Side-chain swaps in a nanobody against a GH25 lysozyme

The starting design is a 118-residue nanobody directed at a GH25 family lysozyme from Selenomonadaceae, possibly a single domain of that protein. All structures and binding effects here are computed, and none has been measured.

Target: MFITHVNNAVAYNLPYGIYYYAHAATIDEAIDEANWVDMQIKTYLNGQNPPLGIWYDAEDKSMLKYNINVAYMIGNFINRLNELNYNYVGLYSSYNWLTNIIDLNLLADYVPIRTAQYYHENSFKLEYPNRICKIWQYTNCKQINNICLDCNIYYE

Starting nanobody: EVQLVESGGGLVQAGGSLRLSCAASGSDSYVLTSRWYRQAPGKQRELVASIFSSGTTNYVDSVKGRFTISRDNAENTLYLQMNSLKPEDTAVYYCWDFRETDDLEEYWGQGTQVTVSS

Backbone model:
Amino acid sequence: MFITHVNNAVAYNLPYGIYYYAHAATIDEAIDEANWVDMQIKTYLNGQNPPLGIWYDAEDKSMLKYNINVAYMIGNFINRLNELNYNYVGLYSSYNWLTNIIDLNLLADYVPIRTAQYYHENSFKLEYPNRICKIWQYTNCKQINNICLDCNIYYE
Amino acid sequence: EVQLVESGGGLVQAGGSLRLSCAASGSDSYVLTSRWYRQAPGKQRELVASIFSSGTTNYVDSVKGRFTISRDNAENTLYLQMNSLKPEDTAVYYCWDFRETDDLEEYWGQGTQVTVSS
């Protein structure tokens, strides 16, 4: 499933990004999630940095379980991937979370941020109970929209 | 059911000070973010100050250096210390909480009037 969707994007020479649906409720869990994403890239993408970045999708209520501001998990996920030589790593979240929940003042100004409102063109992420990794193409999505794909990467 | 009740408003001369309080009752839910808003007659409601669960504060430029937002989590109370008040600060002031309840919901107070005379 994940491999098939990524292979189609590569076969058509289309740039792609990865979304990781976050569940971390502690800093250590966020680091574990970053390590798991690195393992998936090495295993299924031959270690290739995704051209359109790696996006930490921080919008699940489970992240609030221990009353740690979500910005700490976000920052540590990004820092860990930066240590692993992934330099295009950003935050994806809903408008509600970006304005009301995540303390963006705790994130470095250079961290890229994308909102779910921009996301309405890919509506598949809501239907799975497990983690969902999505591959997003910014510049040619309409040209390959029949192959703009949801990826499911389980993290439990 | 969470209820927010503002107090501390009133009439004050320009240059004076007021301290607004917003007491929360009906839940011990975790507060993710708290804010003060204000609405002057005939104008839209505007953000005045925010405080996150992390302790980080933000202010609109017109009140920076004069207003201080703070939160006492033990008393479940939000504060706004307003110094060097100006007539243009005249408004109804509303407290606002975003809380980890069953549904991650916002809650509003009913407002307290602040009137600054020249």

Numbering runs sequentially along each chain, without an antibody scheme. CDR1 lies against target Asn67, Thr99, Asn100 and Ile101. CDR2 hydrogen-bonds to target Asn69, Asp103 and Asn105, while CDR3 covers the target's helical residues Lys61, Leu64, Trp97, Asn100 and Ile101. Each design is made from, and compared with, the best so far, called the parent sequence.

The first design combines Y30D and L32I in CDR1. Binder Tyr30 touches target Asn67 and hydrogen-bonds to its backbone, and Leu32 rests on target Ile101. The modelled interface improves, and both swaps are kept. Asp30 still touches Asn67 without the bond, and Ile32 stays on Ile101. Elsewhere, binder Asp103 gains a salt bridge to target Lys61, and binder Leu104 reaches Ile101, so the benefit may be indirect.

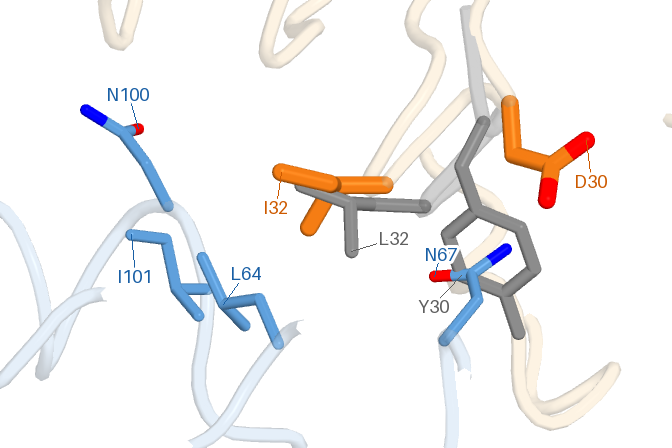
Y30D and L32I near target Asn67 and Ile101, with old side chains gray, new ones orange and target residues blue. Only one of the repeated predictions is pictured each time, with dashes for its possible hydrogen bonds; the text follows the consensus of the predictions, so the two can differ.

E100L replaces a CDR3 glutamate that now lies against target Lys61. Predicted affinity is higher, and Leu100 joins the parent sequence. It touches both Lys61 and target Leu64, probably because a nonpolar side chain suits the leucine and the lysine's hydrocarbon stem.

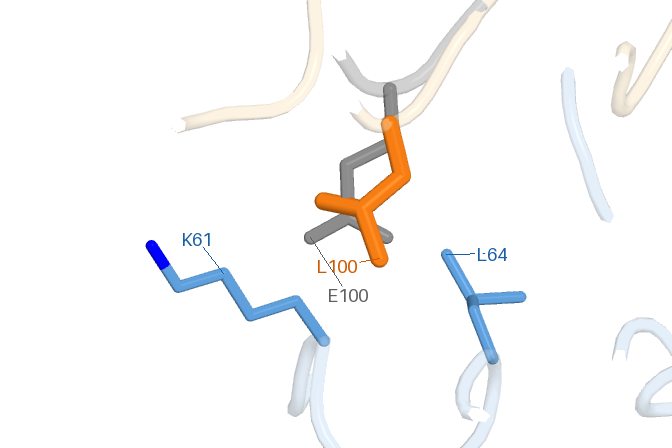
E100L beside target Lys61 and Leu64.

I32T and F52R change the residues resting on target Ile101 and Asp103, respectively. This design is a much poorer predicted binder, with no reliable placement on the target. Arginine could in principle pair with the aspartate, but the loss of nonpolar surface at both positions may matter more.

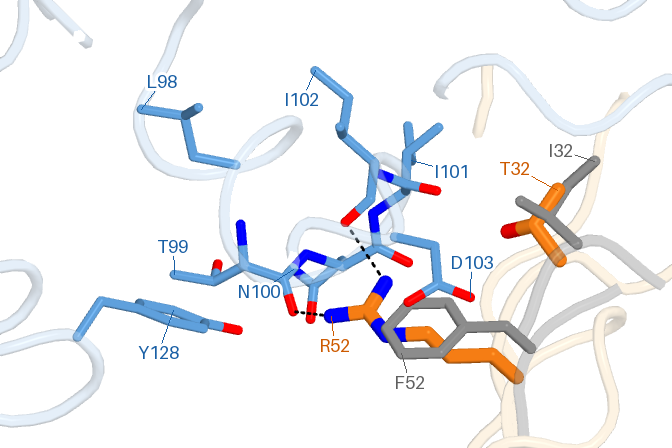
I32T and F52R with the target stretch from Leu98 to Asp103.

Next, F52H and F98W alter the rings that meet target Asp103 and Ile101. Predicted affinity is far lower, and the binding geometry is uncertain. Histidine may be too polar, tryptophan too bulky, or both.

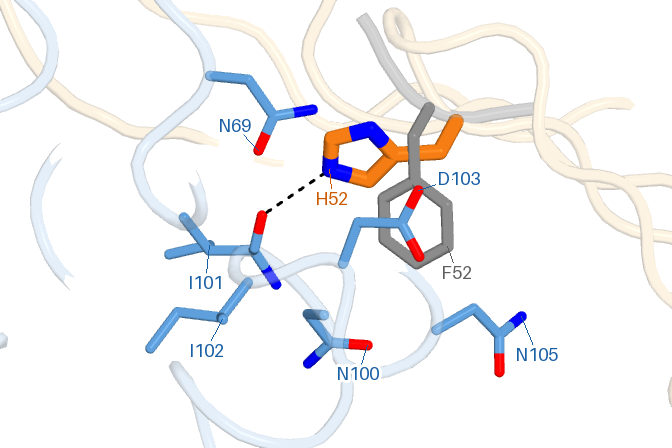
F52H near target Ile101, Ile102 and Asp103.

In CDR2, S54R and T56N replace two hydroxyl residues that hydrogen-bond to target Asp103; Thr56 also touches target Asn105. The modelled interface deteriorates sharply, leaving no dependable contacts to read. Small hydrogen-bond donors may fit around the aspartate better than longer ones.

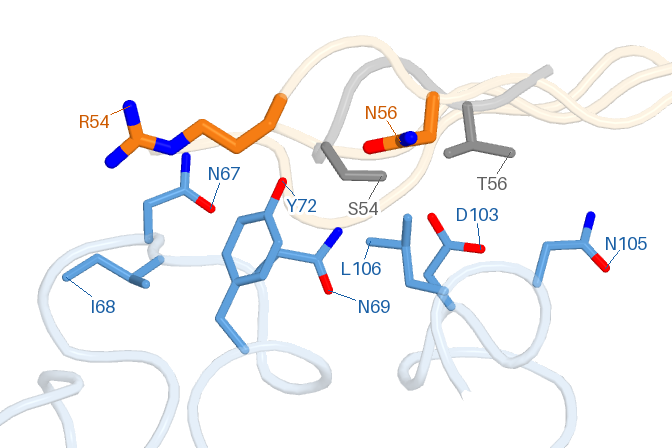
S54R and T56N near target Tyr72, Asp103 and Asn105.

I32Y enlarges the residue on target Ile101, while D103F replaces the binder aspartate paired with target Lys61. The result is expected to be a much weaker binder and has no settled pose. Phenylalanine cannot form the salt bridge, and tyrosine may crowd CDR1.

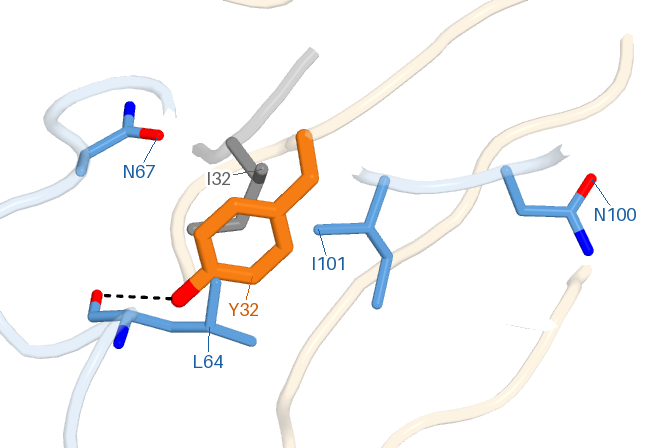
I32Y among target Leu64, Asn67, Asn100 and Ile101.

I32F alone substitutes a ring for the isoleucine touching target Ile101. Predicted affinity is much lower, with no trustworthy complex. Since leucine and isoleucine both fit here, the site seems to need an aliphatic shape as well as hydrophobicity.

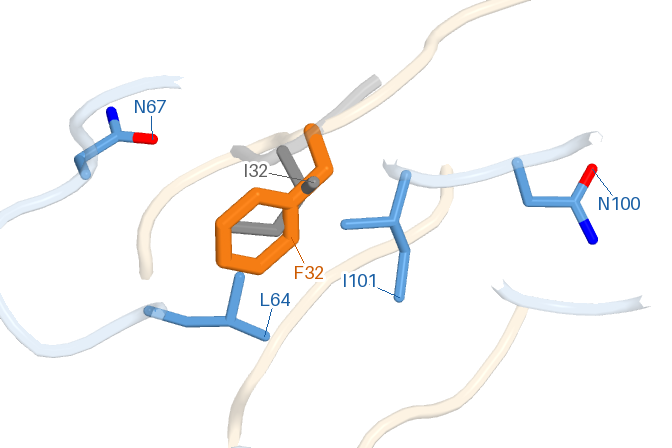
I32F near target Leu64 and Ile101.

I32E comes with S54G, changing the contact with target Ile101 and a hydrogen bond to target Asp103. The pair makes a far poorer predicted binder whose position is unresolved. A charge beside a nonpolar residue and the missing serine hydroxyl are both plausible costs.

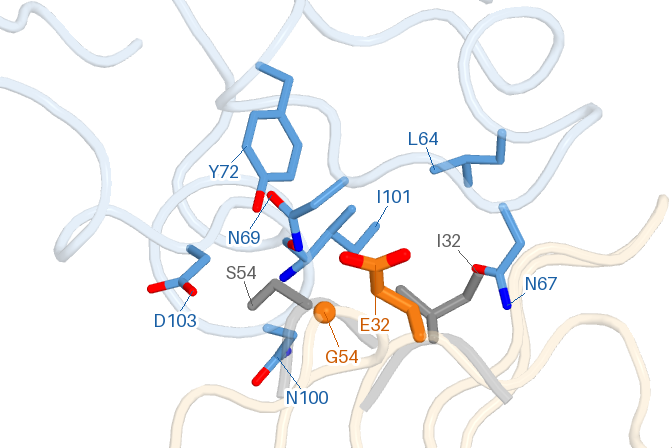
I32E and S54G laid onto the parent's pose, near target Ile101 and Asp103.

D30I and T33R act on CDR1, where Asp30 touches target Asn67 and Thr33 bonds to the backbone of target Asn100. The modelled interface deteriorates greatly. Ile30 stays on Asn67, while Arg33 touches Asn100, bonds to the backbone of target Thr99 and joins binder Arg35 in salt bridges to target Glu127. Binder Val31 loses its backbone bond to Asn67. The nanobody may be shifting into a less favorable position despite the added contacts.

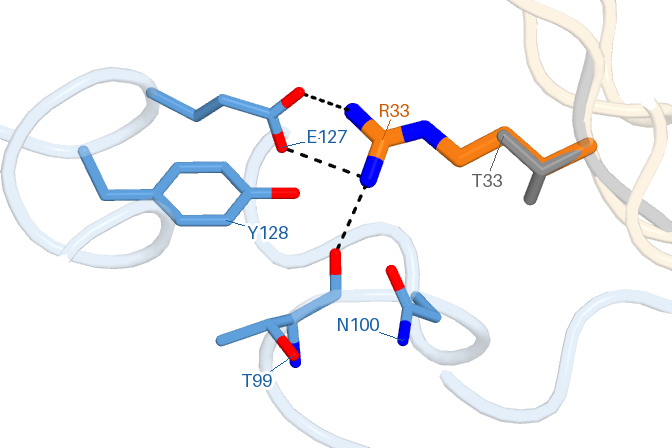
T33R near target Thr99, Asn100 and Glu127, with the old binder laid onto the new pose.

F52A removes the ring on target Asp103, and S53E replaces a serine that now only grazes target Asn67 and Asn69. Predicted affinity is far lower, and no clear binding mode emerges. Alanine could leave a gap, while glutamate could be repelled by the target aspartate.

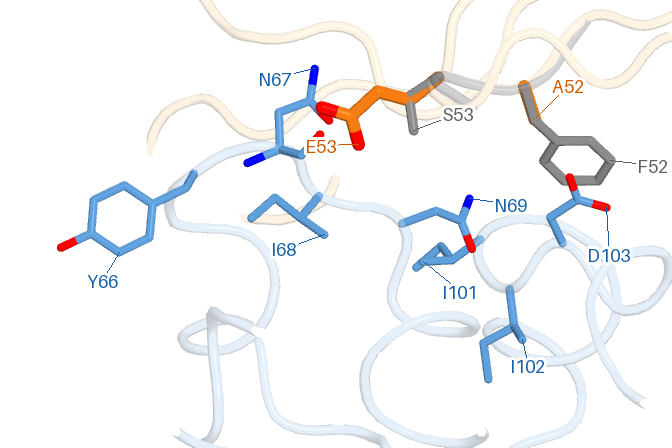
F52A and S53E laid onto the parent's pose, near target Asn67, Asn69 and Asp103.

F52K and T56K put lysines where a ring and a hydroxyl meet target Asp103. This design is expected to bind much more weakly and cannot be placed reliably. Opposite charge apparently does not make up for the lost ring and short-range hydrogen bond.

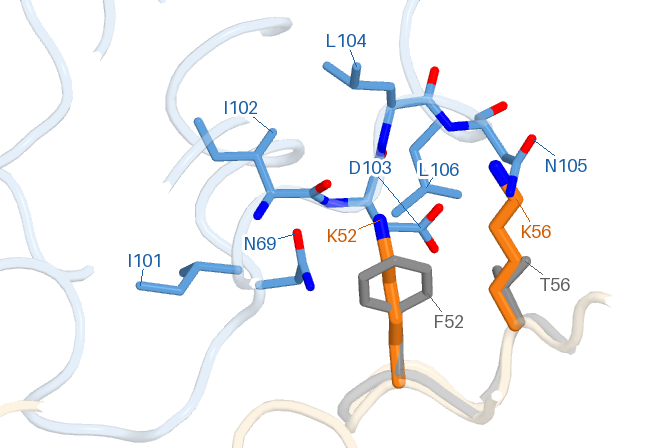
F52K and T56K laid onto the parent's pose, beside target Asp103 and Asn105.

F52H is now paired with L100E, altering the ring on target Asp103 and the leucine on target Lys61 and Leu64. The modelled interface deteriorates severely, with no credible pose. The first design had a defined interface and differs from this one only in having Phe52, which points to histidine as a liability.

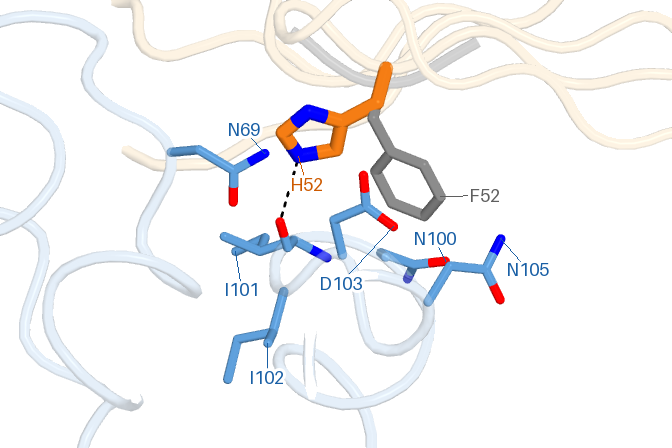
F52H with target Asn69 and the stretch from Asn100 to Asp103.

T33S trims a methyl group from the residue bonded to the backbone of target Asn100. Predicted affinity is lower. Ser33 keeps that bond and binder Phe52 gains contact with target Ile101 and Ile102, but binder Val31 loses its backbone bond to target Asn67. The methyl may help hold CDR1 in shape.

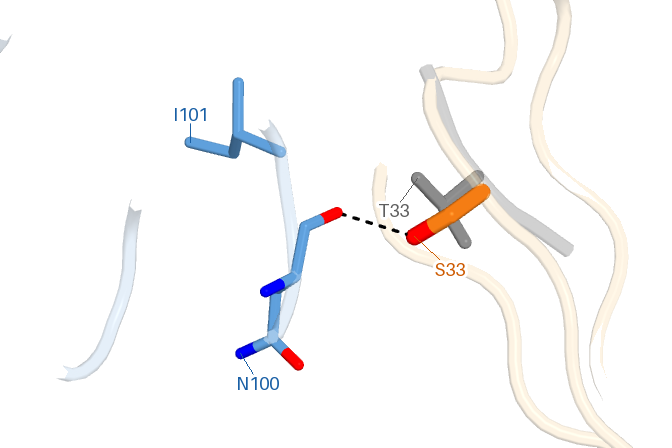
T33S beside target Asn100 and Ile101.

T33D puts a carboxylate in place of the same hydroxyl at target Asn100. It is a much poorer predicted binder, without a well-defined complex. Charged aspartate cannot donate a hydrogen bond, which may be what the target backbone needs at this short reach.

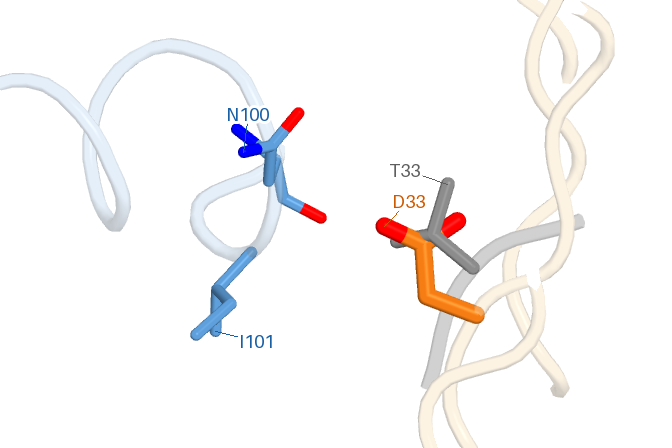
T33D beside target Asn100 and Ile101.

F52W enlarges the ring on target Asp103, and F98I shrinks the residue on target Ile101. Predicted affinity is much higher, and both swaps enter the parent sequence. Trp52 spans target Asn100, Ile101, Ile102 and Asp103, while Ile98 stays on Ile101. Binder Ser53 regains its hydrogen bond to target Asn69, and Ser54 meets target Tyr72. The broad indole is a likely contributor, though neither swap is tested alone.

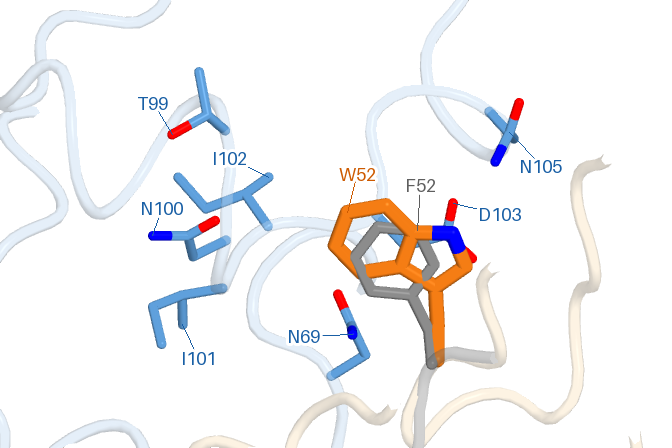
F52W with target Asn100, Ile101, Ile102 and Asp103.

In CDR3, I98E and D102W replace the isoleucine on target Ile101 and an aspartate that just brushes target Lys61. The design is expected to be a weaker binder. Glu98 still touches Ile101, and the Trp102 backbone bonds to Lys61. Placing a charge against Ile101 may cost more than that bond returns.

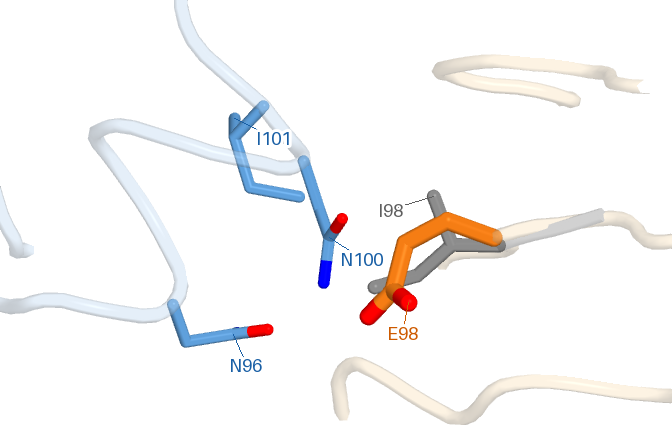
I98E near target Asn96, Asn100 and Ile101.

The best design overall carries Y30D, L32I, F52W, F98I and E100L. It is a far better predicted binder than the start, and its interface is modelled with confidence.

Final nanobody: EVQLVESGGGLVQAGGSLRLSCAASGSDSDVITSRWYRQAPGKQRELVASIWSSGTTNYVDSVKGRFTISRDNAENTLYLQMNSLKPEDTAVYYCWDIRLTDDLEEYWGQGTQVTVSS

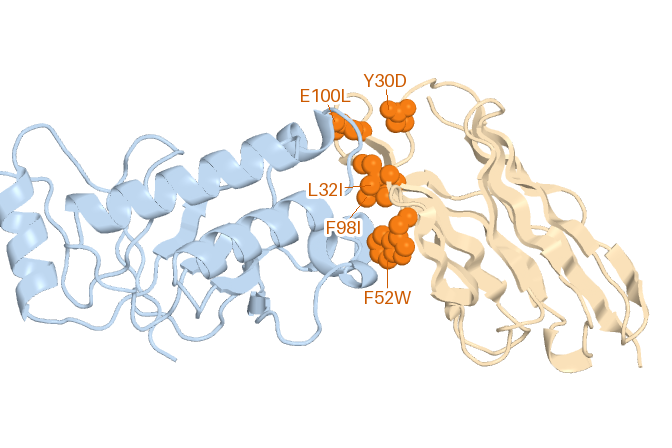
The final complex, with the target pale blue, the binder pale orange and side chains that differ from the start as orange spheres.

The predictions favor aliphatic side chains at binder positions 32, 98 and 104 around target Ile101, with 32 and 104 also covering Leu64. They favor a broad aromatic at 52 across target Asn100 to Asp103. At target Lys61, binder Leu100 supplies nonpolar contact and binder Asp103 the opposite charge.

Hydrogen bonds complete the favored interface. Binder Thr33 and Arg35 engage the target's Thr99–Asn100 segment, with binder Trp96 against Asn100. Binder Ser54 and Thr56 offer small hydroxyls to target Asp103, while Ser53, Asn58 and the Val31 backbone reach target Asn69, Asn105 and Asn67, respectively.

The clearest things to avoid are phenylalanine at 32, serine or aspartate at 33, and histidine at 52. Paired swaps argue more tentatively against polar residues at 32, charged or tiny ones at 52, glutamate or tryptophan at 98, and long positive side chains around target Asp103.